# Reading a minibinder's interface with protein-L-isoaspartate O-methyltransferase

Our starting design is a helical minibinder of 88 residues, modelled with its second and third helices against protein-L-isoaspartate O-methyltransferase from Alphaproteobacteria. Every structure and binding effect here is inferred by computation, and none has been observed experimentally.

Target sequence: MDFVAARENMIECQLRTNKVTDKRILNAMSSLPRERFVSSDREHMAYVDVDVPCGNGRNVMAAMVSARLIQEAAIQKDDEVLCIGAGTGYSVAVMAGLASSVIALENDKACAAKADELFAELDLDNAVVVEGQLVDGWGAESPYDVIFFDGMISEVPSSILEQLGDGGRLLAIVDSSGGIGRATLFVKVFGNISSREIFDINVGRLTEFDKKQEFVF

Starting design: SREKLERIIELIEKLYDRIDKDTERFILAEARDVAEDILEDEDDEDEEERLDKIEVVIRLVRIVEGDSDEETIDIVEEILELLEELLD

On the binder's second helix, Phe26 lies across the target's strands, flanked by polar contacts from Asp22, Thr23 and Glu30. The third helix runs past the target's loop residues Phe190, Asp166 and Ala74. We compare each variant with the current lead, initially this design.

## 1. D22Q and L60Q

The binder's Asp22 forms a salt bridge with the target's Arg196, and its Leu60 rests against the target's Gly167. Can you tell me whether a variant with glutamine at both positions binds less or more avidly?

Much less avidly, the prediction says. No reliable bound arrangement emerges, so we cannot read new contacts. Removing a charge pair and making a nonpolar contact polar could both contribute.

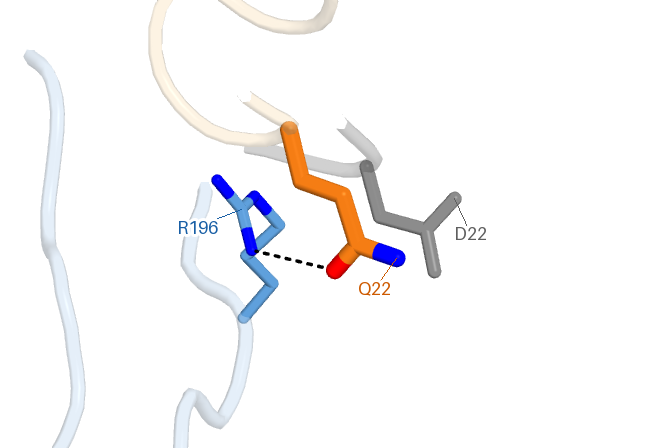
D22Q beside the target's Arg196, with the old side chain gray, the new one orange and target residues blue. In every panel, a dashed line is a polar contact in that particular model; only those that persist from model to model count as bonds in the text.

## 2. L60Q

Now only the binder's Leu60, against the target's Gly167, is changed. Is L60Q harmful or helpful?

Harmful, apparently: predicted binding weakens. Gln60 just grazes the target's Gly167, Val187 and Val189, a patch that probably offers an amide little. The double edit fared worse still, which suggests that losing Asp22 carried its own cost.

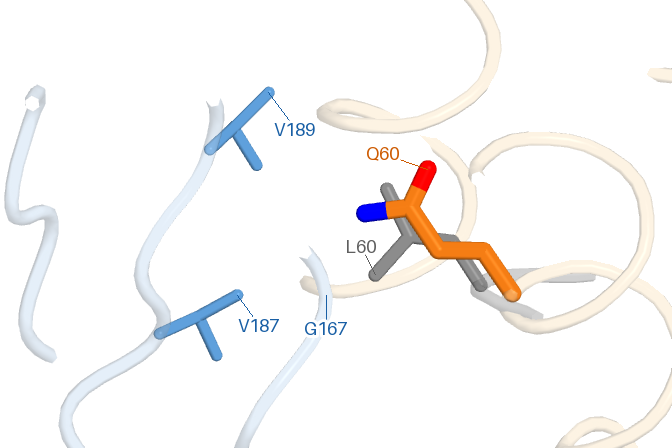
L60Q with the target's Gly167, Val187 and Val189.

## 3. D37Y and I63L

Asp37, on the binder's second helix, has no lasting target contact, while Ile63, on the third, meets the target's Ala74 and Arg169. Suppose someone swapped in D37Y and I63L. Would that be an upgrade?

Yes, a large predicted upgrade, and this variant becomes the current lead. Leu63 keeps both partners and adds the target's Gln76, while Tyr37 finds no steady partner. The binder's Thr23 now reaches the target's Ile198, and its Val34 replaces its Asp52 against the target's Phe190. Leucine may fit its niche better, but we cannot divide the credit between the edits.

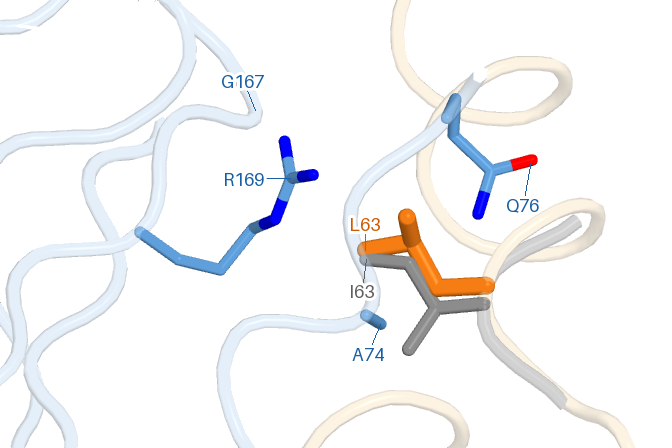
I63L with the target's Ala74, Gln76, Gly167 and Arg169.

## 4. L63Q

The binder's Leu63 nestles among the target's Ala74, Gln76 and Arg169. Would you expect the L63Q variant to bind less or more avidly?

Far less avidly, as modelled. Gln63 makes hydrogen bonds to Arg169 and the backbone of the target's Gly167, but loses Gln76. An amide must shed water to enter an interface, and the new bonds probably fail to repay that cost.

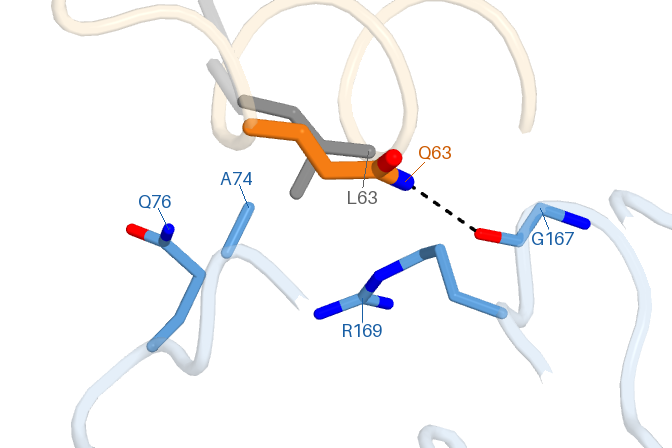
L63Q with the target's Ala74, Gln76, Gly167 and Arg169.

## 5. D22E and R62S

The binder's Asp22 pairs with the target's Arg196, while Arg62, on its third helix, only brushes the target's Gln76. Are D22E and R62S harmful or helpful?

Neither, apparently: computed binding is about the same, and the current lead stays. Glu22 preserves the salt bridge, and Ser62 remains marginal. Charge seems to matter more than exact length at position 22.

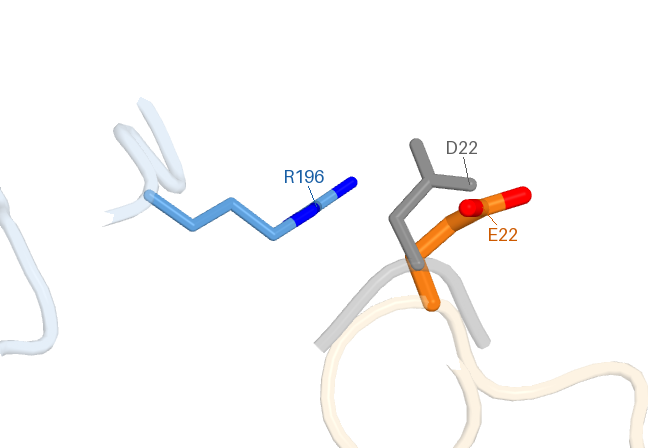
D22E beside the target's Arg196.

## 6. L51K

Leu51, on the binder's third helix, makes no persistent contact with the target. Suppose we put lysine there. Would binding be upgraded?

No, the prediction is more of a wash. Lys51 also stays clear of the target, which probably explains why the added charge matters so little.

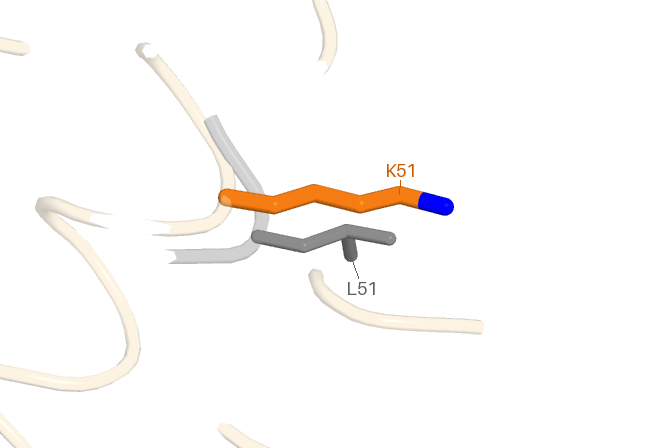
L51K, with no target residue near enough to be drawn.

## 7. E55K

Glu55, further along that helix, has no steady target partner. With its charge reversed by E55K, does the variant bind less or more avidly?

About equally avidly, by prediction. Lys55 finds no partner either. The binder's Arg59 picks up a contact with the target's Gly167, to no evident benefit.

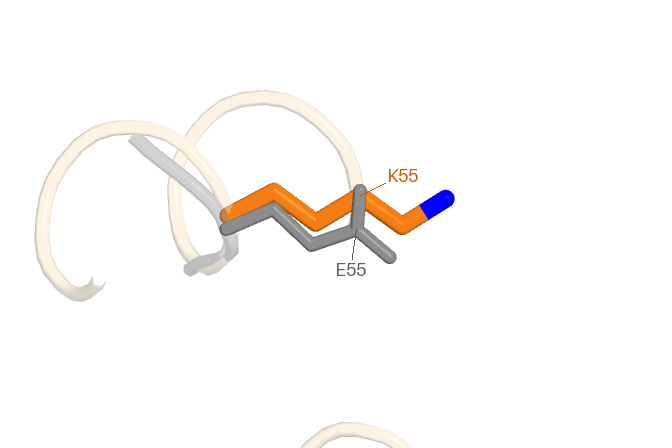
E55K, with no target residue within drawing range.

## 8. V34L and L60H

In the current lead, Val34 leans on the target's Phe190, and Leu60 lightly touches the target's Gly167, Val187 and Val189. Do V34L and L60H harm or help?

They harm, apparently, with a large drop in predicted binding. Leu34 meets Val189 instead of Phe190, His60 presses against Gly167 and Val189, and the binder's Val56 loses Phe190. Extra bulk at 34 or polarity at 60 may be responsible, but this variant cannot separate them.

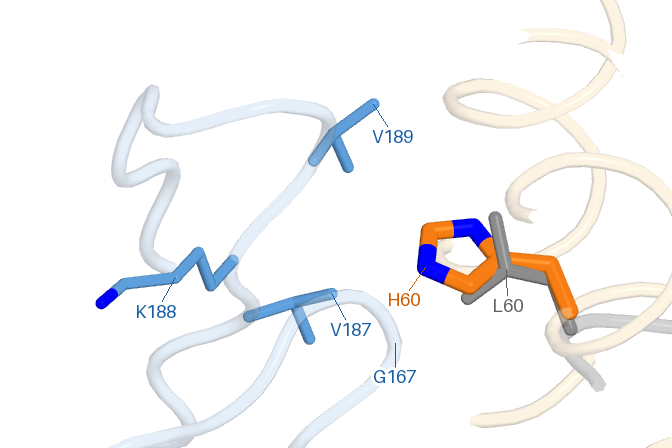
L60H with the target's Gly167, Val187, Lys188 and Val189.

## 9. F26L and V56I

The binder's Phe26 spans the target's Leu185, Val187, Ser194, Ser195 and Arg196, and its Val56 touches the target's Phe190. Suppose F26L and V56I went in together. Is that an upgrade?

No, a steep predicted downgrade. Leu26 retains only the serines, and the binder's Asp22 loses its salt bridge. Ile56 keeps Phe190 and adds the target's Asp166. Losing the broad aromatic face is the likelier cause, though the edits are not separated.

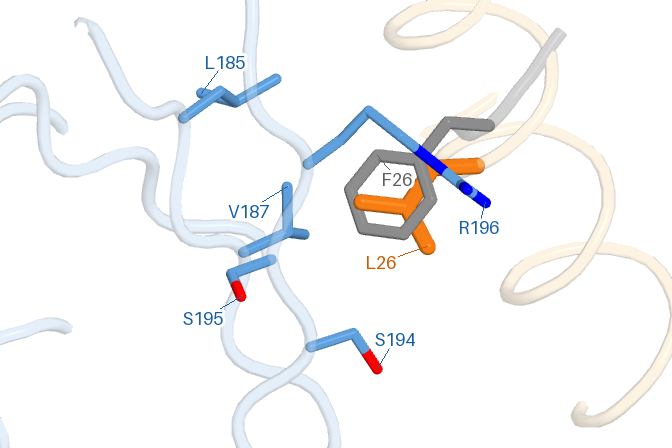
F26L with the target's Leu185, Val187, Ser194, Ser195 and Arg196.

## 10. L63W

We return to the binder's Leu63, held among the target's Ala74, Gln76 and Arg169. Can you say whether L63W binds less or more avidly than the current lead?

It is predicted to bind much less avidly. Trp63 trades Gln76 for the target's Glu72. The binder's Arg59 gives up its hydrogen bond to the target's Asp166 backbone, forming salt bridges with the target's Asp79 and Asp145. The ring is probably too large for this niche and disturbs the helix's seating.

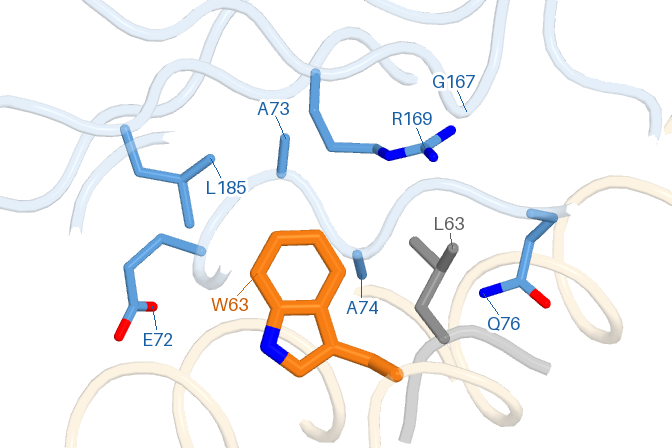
L63W with nearby target residues including Glu72, Ala74, Gln76 and Arg169.

## 11. V34A

Val34, on the binder's second helix, contacts the target's Phe190. Is trimming it to alanine harmful or helpful?

Helpful, apparently: the predicted gain is large, and V34A joins the current lead. Ala34 still touches Phe190, and now the binder's Tyr37 and Ile38 do too. Its Lys21 also forms a salt bridge with the target's Glu72. The smaller side chain probably lets the helix settle closer, bringing its neighbours into play.

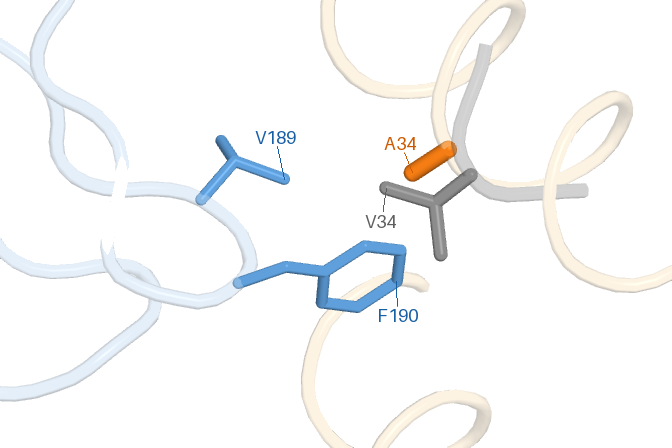
V34A with the target's Val189 and Phe190.

## 12. F26S

The binder's Phe26 still covers the target's Leu185, Val187 and Ser194 through Arg196. Suppose we exchange it for serine. Would that upgrade binding?

No, the model gives a severe downgrade. Ser26 scarcely reaches Arg196. The binder's Lys21 loses its salt bridge, and its Thr23 leaves the target's Leu185 and Ile198. Taken with the Leu26 variant, this suggests that the ring anchors this end of the helix.

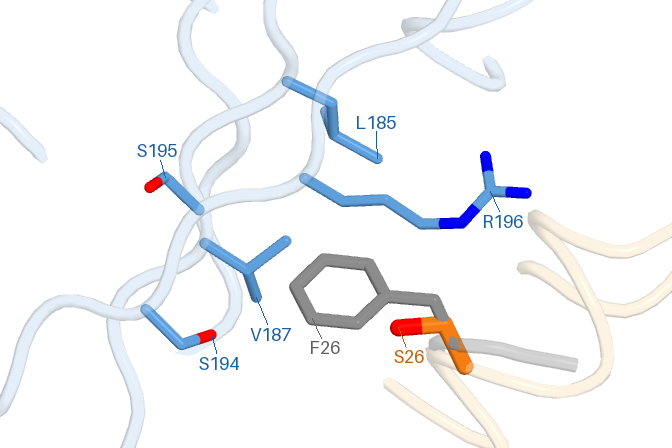
F26S with the target's Leu185, Val187, Ser194, Ser195 and Arg196.

## 13. A34Y

The binder's Ala34 sits against the target's Phe190. Does the A34Y variant, with a ring there, bind less or more avidly?

Far less avidly, the computation says. Tyr34 touches both Phe190 and the target's Val189, but the binder's Ile38 loses Phe190 and the Lys21 salt bridge disappears. Bulk probably props the helix away, which fits alanine outperforming valine and the Leu34 variant faring poorly.

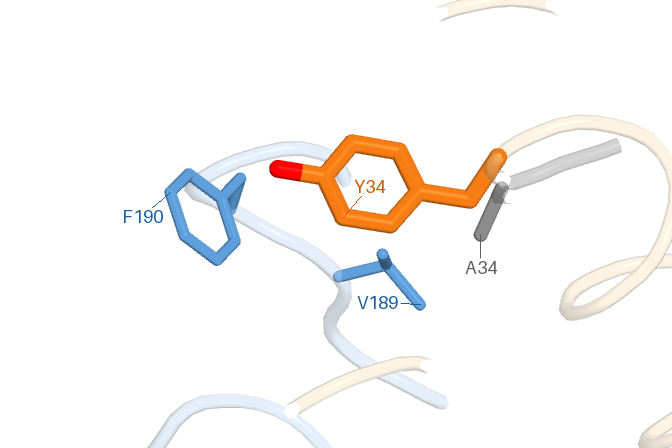
A34Y with the target's Val189 and Phe190.

## 14. I8V and S68Y

Neither Ile8, on the binder's first helix, nor Ser68, in one of its loops, holds a target contact. Are I8V and S68Y harmful or helpful?

Neither, apparently, as predicted binding hardly moves. Both new side chains remain off the interface. The binder's Glu65 gains a hydrogen bond to the target's Gln76 without a clear payoff.

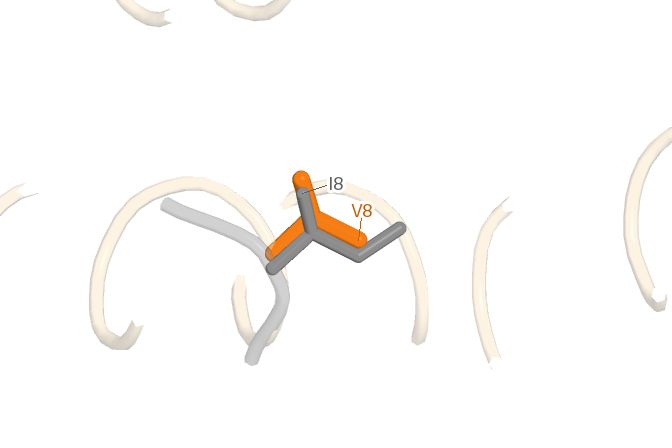
I8V, with no target residue close enough to show.

## 15. R62K

The binder's Arg62 only skims the target's Gln76. Suppose lysine took its place. Would that be an upgrade?

No, the modelled result is a wash. Lys62 skims the same residue. As the Ser62 variant also suggested, this position seems too peripheral to matter much.

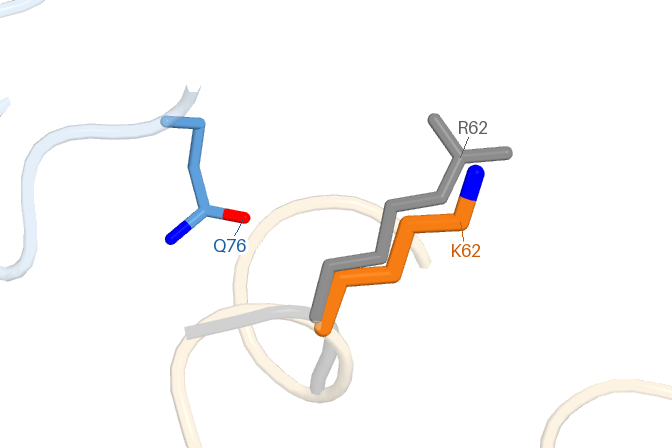
R62K beside the target's Gln76.

## What this target wants

The best design overall carries D37Y, I63L and V34A. It is predicted to bind far better than the start, with a confidently modelled interface.

Final design: SREKLERIIELIEKLYDRIDKDTERFILAEARDAAEYILEDEDDEDEEERLDKIEVVIRLVRLVEGDSDEETIDIVEEILELLEELLD

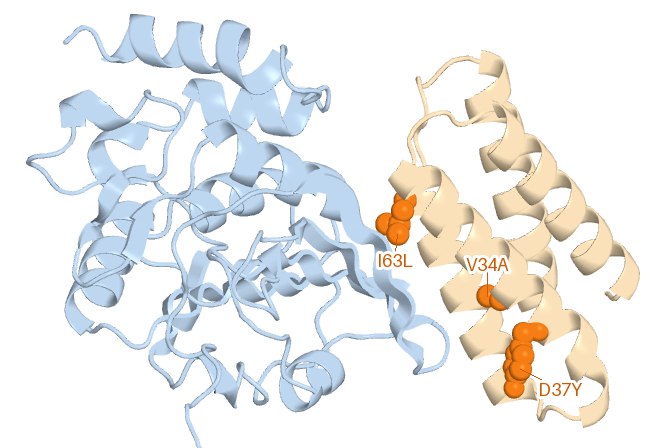
The whole final complex, with the target pale blue, the binder pale orange and side chains that differ from the start as orange spheres.

On the binder's second helix, the predictions favor a broad aromatic side chain at 26, covering the target's strands, and an acid at 22, facing the target's Arg196. They favor a small residue at 34, which appears to let Tyr37 and Ile38 gather around the target's Phe190. The binder's Lys21, Thr23 and Glu30 add polar contacts with the target's Glu72 and Ser194, though none was tested by an edit.

On the third helix, the predictions favor medium-sized nonpolar side chains: leucine at 60, by the target's Val189, and at 63, among the target's Ala74, Gln76 and Arg169. The binder's Lys53, Val56 and Arg59 complete the contact with the target's Phe190 and Asp166. Binder positions 8, 51, 55, 62 and 68 seem indifferent to the edits tried.

The predictions argue against shrinking 26, neutralizing 22, enlarging 34, making 60 or 63 polar, and putting a large ring at 63. Above all, they favor side chains that let both helices sit snugly, since a new hydrogen bond or salt bridge did not rescue a poor fit.